A nanobody against a YCII-related domain-containing protein from Micrococcales

The binder covers a patch of this protein where a helix lies beside beta strands. The helix presents hydrophobic and acidic side chains, while the strands form a shallow, glycine-rich surface. All structures here are models, and every shift in binding is computed, not measured.

Target: MAQEYVVLLHGDERVWAEAEEAARATAYAAHGRFVEQCEERGHTITGGAELAPAGTSLLVRVPEVGGAPVVTDGPFLETVEQLGGYYQVRTDDVHDLARLVAGLLLGPEDGTVEIRPVVTEGETEAAGADVAARATADA

Starting nanobody: EVQLVESGGGLVQTGGSLRLSCTASGSISNFLYIGWYRQVPGTQYELVAGIIALGYINYEDSVKGRFTISRDNAKNTLYLQMNSLKPEDTGMYYCAGKLFGESSKSWGQGTQVTVSS

Numbering runs sequentially along each chain and follows no antibody scheme. Substitutions are always in the binder, and each mutant is compared with the working design, the best so far.

Q: What follows from changing leucine 54 to glycine in CDR2 and phenylalanine 100 to tryptophan in CDR3?

A: The mutant scores far below the starting design and cannot be placed reliably on the target. Leu54 originally lies against target Gly48, Ala49, Glu50, Gly85 and Tyr87, and Phe100 covers target Ile45 through Gly48. Glycine removes packing and tryptophan adds bulk, so either could be responsible.

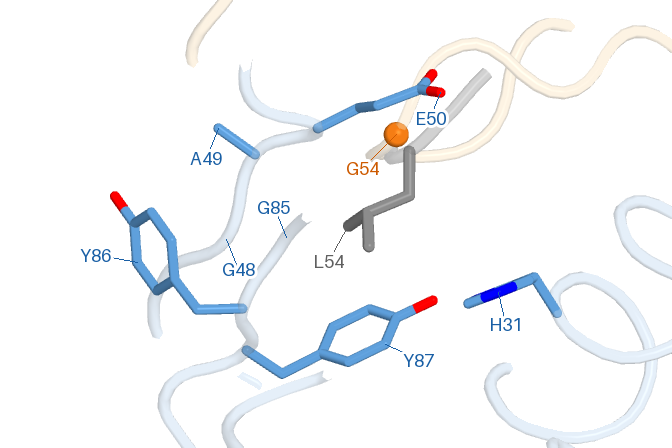
Leucine 54 to glycine, overlaid on the earlier pose near target Ala49, Glu50 and Tyr87, with the old side chain gray, the new orange and the target blue. Dashes in these pictures mark polar contacts in a single prediction; only those that persist from model to model count as bonds in the text.

Q: What about tyrosine 33 to lysine, glycine 55 to tyrosine, tyrosine 56 to phenylalanine and glycine 101 to aspartate?

A: Predicted affinity decreases sharply, and no dependable pose emerges. In the working design, Tyr56 rests on target Tyr28, Ala29 and Gly32, and Gly101 makes a backbone hydrogen bond with target Ile45. Tyr33 and Gly55 only graze the target. Replacing glycines may crowd or strain the loops, but no cause is isolated.

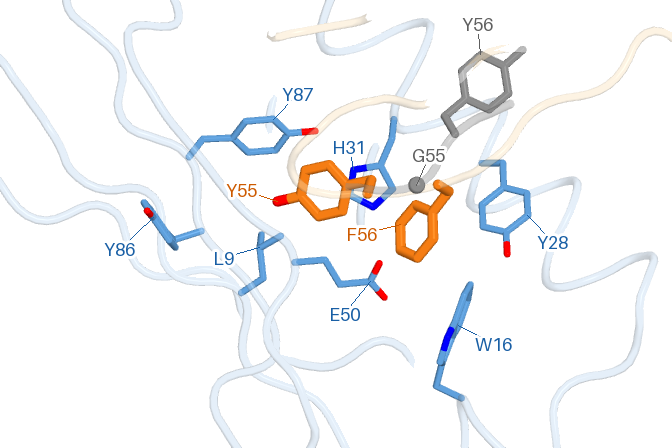
Tyrosine 56 to phenylalanine and glycine 55 to tyrosine, near target Tyr28, His31 and Glu50.

Q: How do tyrosine 33 to asparagine and phenylalanine 100 to methionine fare?

A: They rank far worse, leaving the binder's position uncertain. Methionine is hydrophobic but lacks the flat ring that may suit target Gly47 and Gly48. Asparagine may also forfeit Tyr33's light touch on target Val35 and Glu39.

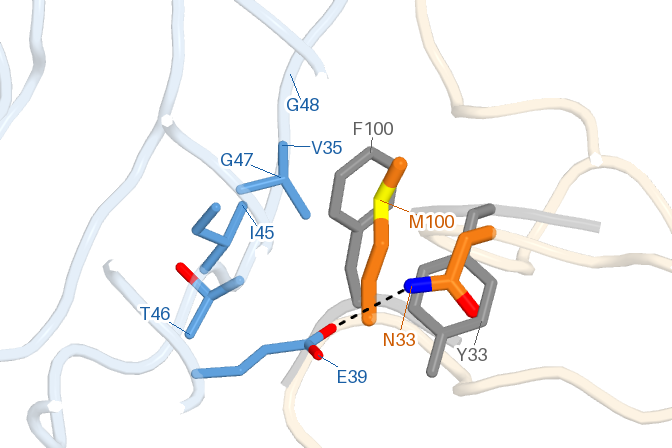
Phenylalanine 100 to methionine and tyrosine 33 to asparagine, with target Val35, Glu39 and Ile45 through Gly48.

Q: Suppose we change leucine 54 to phenylalanine and phenylalanine 100 to isoleucine?

A: The pair is expected to hurt greatly, and the model finds no convincing complex. Both positions facing the target's strands stay hydrophobic, which suggests that shape matters at one or both.

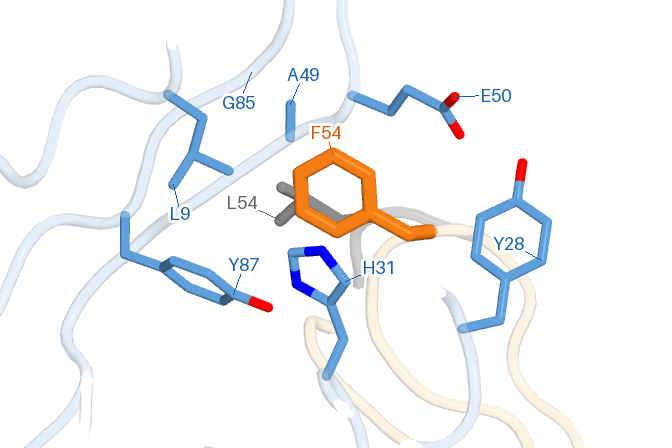
Leucine 54 to phenylalanine, near target His31, Ala49 and Tyr87.

Q: What comes of leucine 54 to glycine, glycine 55 to isoleucine, phenylalanine 100 to tyrosine and glycine 101 to asparagine?

A: The modelled interface deteriorates badly, with no trustworthy pose. Leu54's packing side chain is gone, and the residues that sit against target Ile45 both become larger and more polar. Their separate effects are unknown.

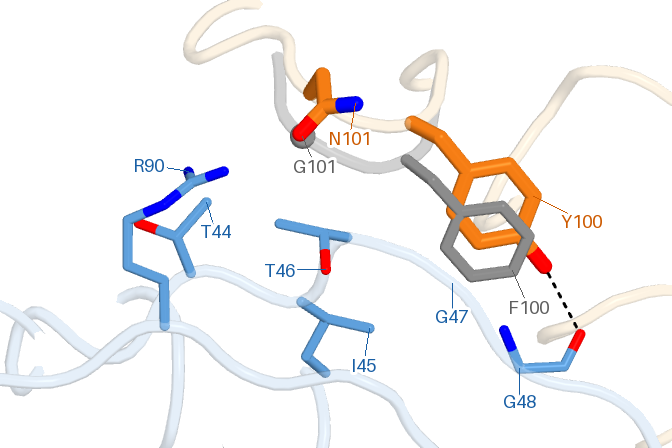
Phenylalanine 100 to tyrosine and glycine 101 to asparagine, beside target Thr44 through Gly48 and Arg90.

Q: And leucine 32 to arginine, tyrosine 33 to histidine, glycine 55 to threonine and tyrosine 56 to valine?

A: This mutant ranks far worse and has no settled placement. Leu32, in CDR1, packs against target Val35 and Ile45, probably poor neighbors for a charge. Valine also offers the target's helix much less surface than Tyr56.

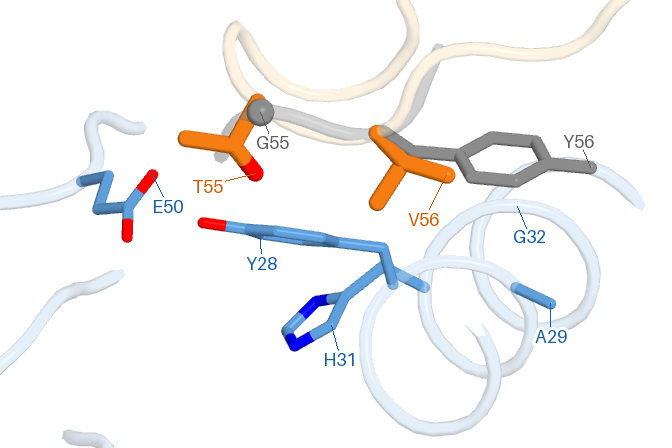
Tyrosine 56 to valine and glycine 55 to threonine, overlaid on the earlier pose near target Tyr28, Gly32 and Glu50.

Q: What is the effect of leucine 54 to isoleucine with tyrosine 56 to leucine?

A: Predicted affinity increases, and this becomes the working design. Ile54 keeps target Ala49 and Tyr87 and adds His31, while leaving Gly48, Glu50 and Gly85. Leu56 keeps target Tyr28 but trades Ala29 and Gly32 for Trp16, Ala27 and His31. These aliphatic side chains may nestle better among the target's rings, though the credit cannot be divided.

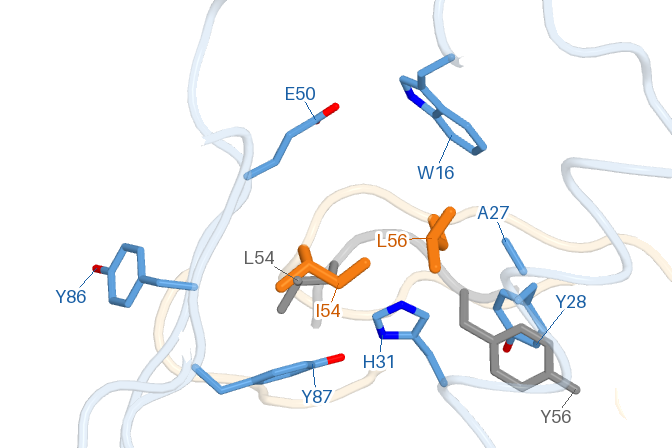
Leucine 54 to isoleucine and tyrosine 56 to leucine, among target Trp16, Tyr28, His31 and Tyr87.

Q: How does a mutant with leucine 32 to threonine, isoleucine 52 to tyrosine, leucine 56 to phenylalanine and asparagine 58 to lysine compare?

A: It scores above the working design, and all four substitutions carry forward. Ile52 sat on target Tyr28 and His31, whereas Tyr52 lies on Gly32 and Val35 and hydrogen-bonds to Glu36. Position 58 leaves target Tyr28 to form a salt bridge with Glu36. Phe56 covers target Tyr28, Ala29 and Gly32, as Tyr56 once did, and Thr32 retains only Ile45. The binder's unchanged Tyr33 exchanges packing on target Val35 for a hydrogen bond to Glu39. Pairing the helix's acids with donors and a positive charge plausibly contributes.

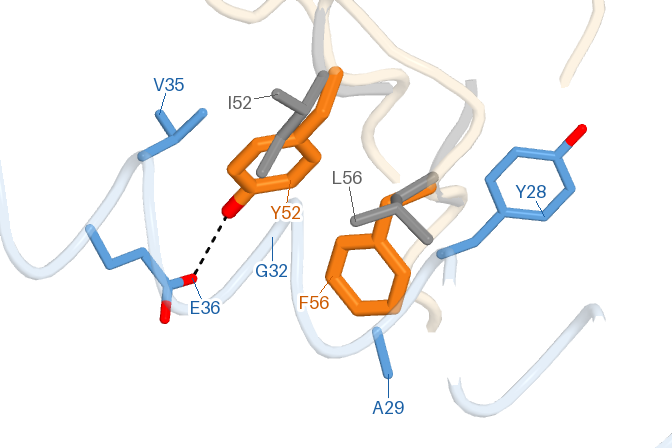
Leucine 56 to phenylalanine and isoleucine 52 to tyrosine, with the old binder overlaid on the new pose beside target Tyr28, Val35 and Glu36.

Q: What do threonine 32 to isoleucine and glutamate 102 to aspartate do?

A: Together they are expected to hurt considerably. Ile32 keeps target Ile45 and adds Val35, while Asp102 loses Glu102's faint contact with target Thr44. These small shifts do not explain so large a drop.

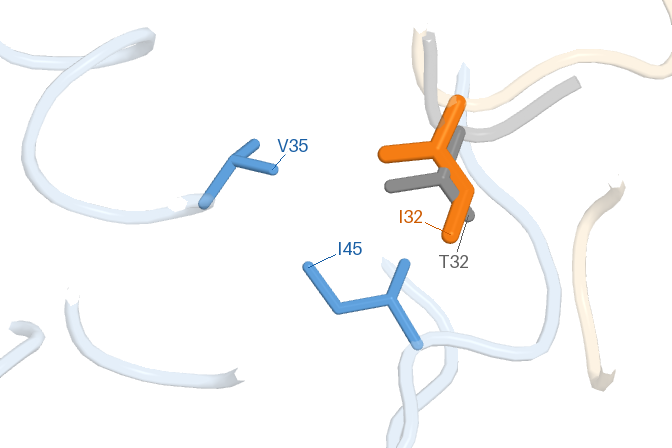
Threonine 32 to isoleucine, beside target Val35 and Ile45.

Q: Where do tyrosine 33 to methionine, isoleucine 54 to methionine, phenylalanine 56 to leucine and phenylalanine 100 to serine lead?

A: The mutant scores far below the working design, without a credible pose. Methionine cannot reproduce Tyr33's hydrogen bond to target Glu39, and serine would leave much of the strand under Phe100 bare. Leu56 appeared in an earlier improvement, so it is a less obvious suspect.

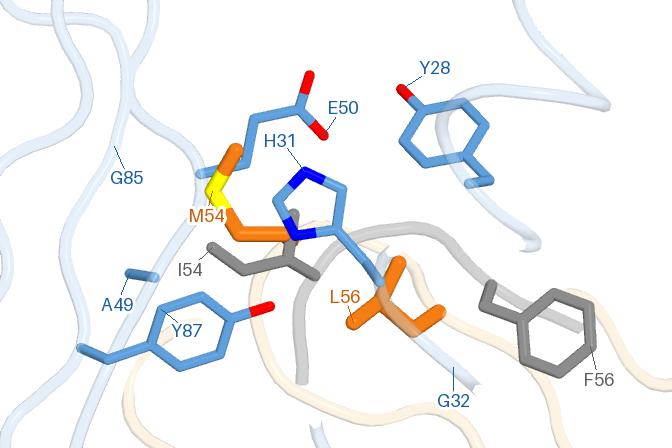
Isoleucine 54 to methionine and phenylalanine 56 to leucine, near target Tyr28, His31 and Tyr87.

Q: What if we change threonine 32 to methionine, lysine 98 to histidine, phenylalanine 100 to histidine and glycine 101 to histidine?

A: Predicted affinity decreases steeply, and the pose is unresolved. Lys98 forms a salt bridge with target Glu39, which a shorter, mostly neutral histidine is unlikely to preserve. The CDR3 residues lying against the target's strand change too, so the blame is uncertain.

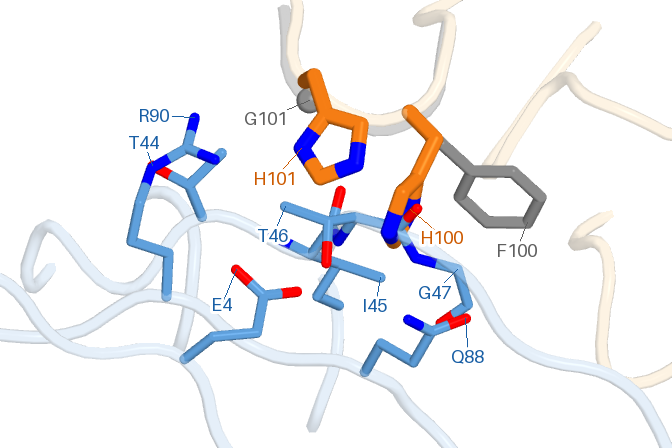
Phenylalanine 100 to histidine and glycine 101 to histidine, overlaid on the earlier pose by target Thr44 through Gly47.

Q: How does threonine 32 to valine with tyrosine 33 to glutamate turn out?

A: The modelled interface deteriorates markedly. Val32 keeps target Ile45 and adds Val35, but Glu33 makes no lasting contact, so the hydrogen bond to target Glu39 disappears. Repulsion between the acids is plausible, although Val32 may contribute, since the Ile32 mutant also fared poorly.

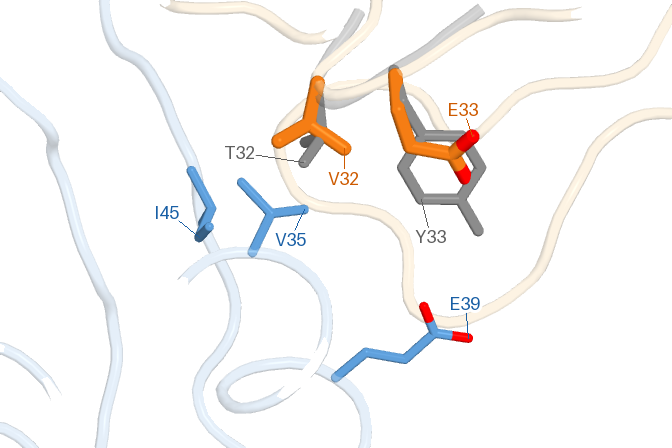
Threonine 32 to valine and tyrosine 33 to glutamate, with target Val35, Glu39 and Ile45.

Q: What results from alanine 53 to valine and serine 103 to lysine?

A: The mutant ranks better and becomes the working design. Ala53 only brushed target Gly48, Ala49 and Glu50, whereas Val53 packs against Gly48 and Tyr87. Lys103 just reaches target Thr44, where Ser103 had no steady partner, and the binder's Tyr52 gains packing on target Glu36. Valine probably fills spare room, though lysine's charge may also suit this acidic target.

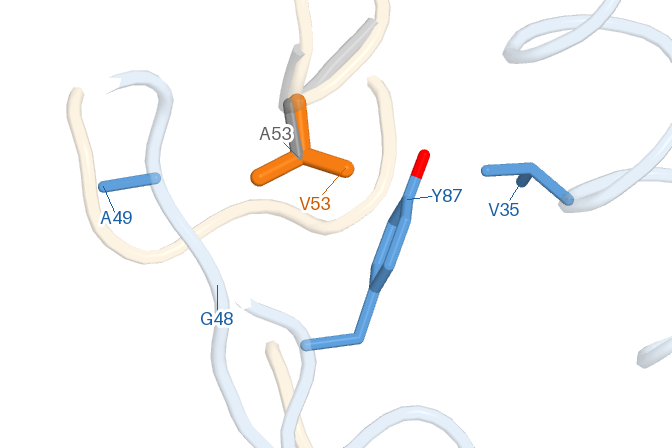
Alanine 53 to valine, near target Gly48, Ala49 and Tyr87.

Q: What happens with threonine 32 to serine, isoleucine 54 to proline, lysine 58 to proline and phenylalanine 100 to tyrosine?

A: The mutant scores far below the working design and cannot be positioned with confidence. Pro58 cannot form Lys58's salt bridge to target Glu36, and the prolines may distort CDR2, where Ile54 meets target His31, Ala49 and Tyr87. Tyr100 is again tested only in company.

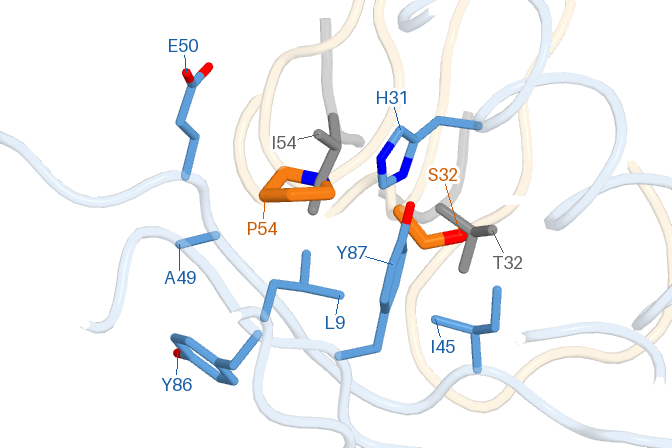
Isoleucine 54 to proline and threonine 32 to serine, near target His31, Ile45 and Tyr87.

Q: What about glycine 55 to tyrosine, phenylalanine 56 to isoleucine, glycine 101 to tyrosine and glutamate 102 to proline?

A: It ranks far worse, and no reliable complex is predicted. Phe56's ring leaves the target's helix, while Tyr101 and Pro102 could disturb the backbone hydrogen bond to target Ile45.

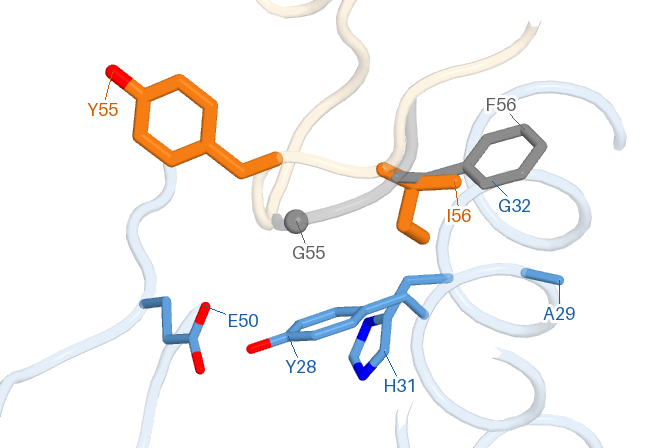
Phenylalanine 56 to isoleucine and glycine 55 to tyrosine, overlaid on the earlier pose near target Tyr28, Gly32 and Glu50.

The best design overall is the one that gained Val53 and Lys103, also carrying Thr32, Tyr52, Ile54, Phe56 and Lys58. It ranks far better than the start, and its interface is predicted with confidence.

Final nanobody: EVQLVESGGGLVQTGGSLRLSCTASGSISNFTYIGWYRQVPGTQYELVAGIYVIGFIKYEDSVKGRFTISRDNAKNTLYLQMNSLKPEDTGMYYCAGKLFGEKSKSWGQGTQVTVSS

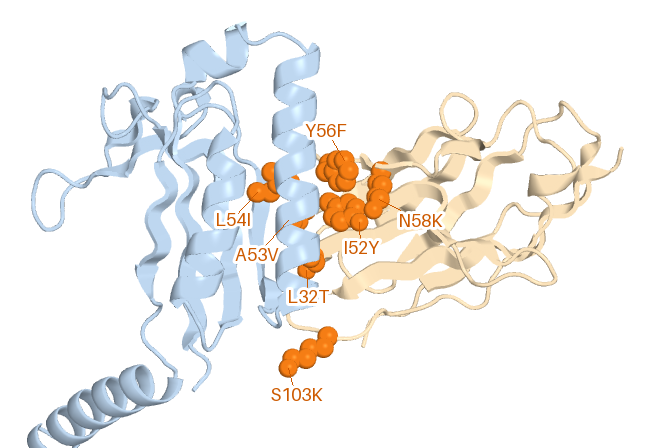
The final complex, target pale blue and binder pale orange, with side chains that differ from the start as orange spheres.

Along the target's helix, the predictions favor a hydrophobic binder residue at 56, here phenylalanine, over Tyr28, Ala29 and Gly32. They also favor a tyrosine and a lysine for each acid: binder Tyr52 and Lys58 for target Glu36, and binder Tyr33 and Lys98 for target Glu39. On the strands, they favor branched aliphatic residues at 53 and 54 against target Tyr87, Thr32 against target Ile45, Phe100 over target Ile45 through Gly47, and Gly101 bonding backbone to backbone.

The changes to avoid are an acid at 33, larger hydrophobic residues in place of Thr32, and replacement of Gly55, Phe100 or Gly101. Every mutant with such a change ranks far worse, though each carries other substitutions, so these cautions remain inferences.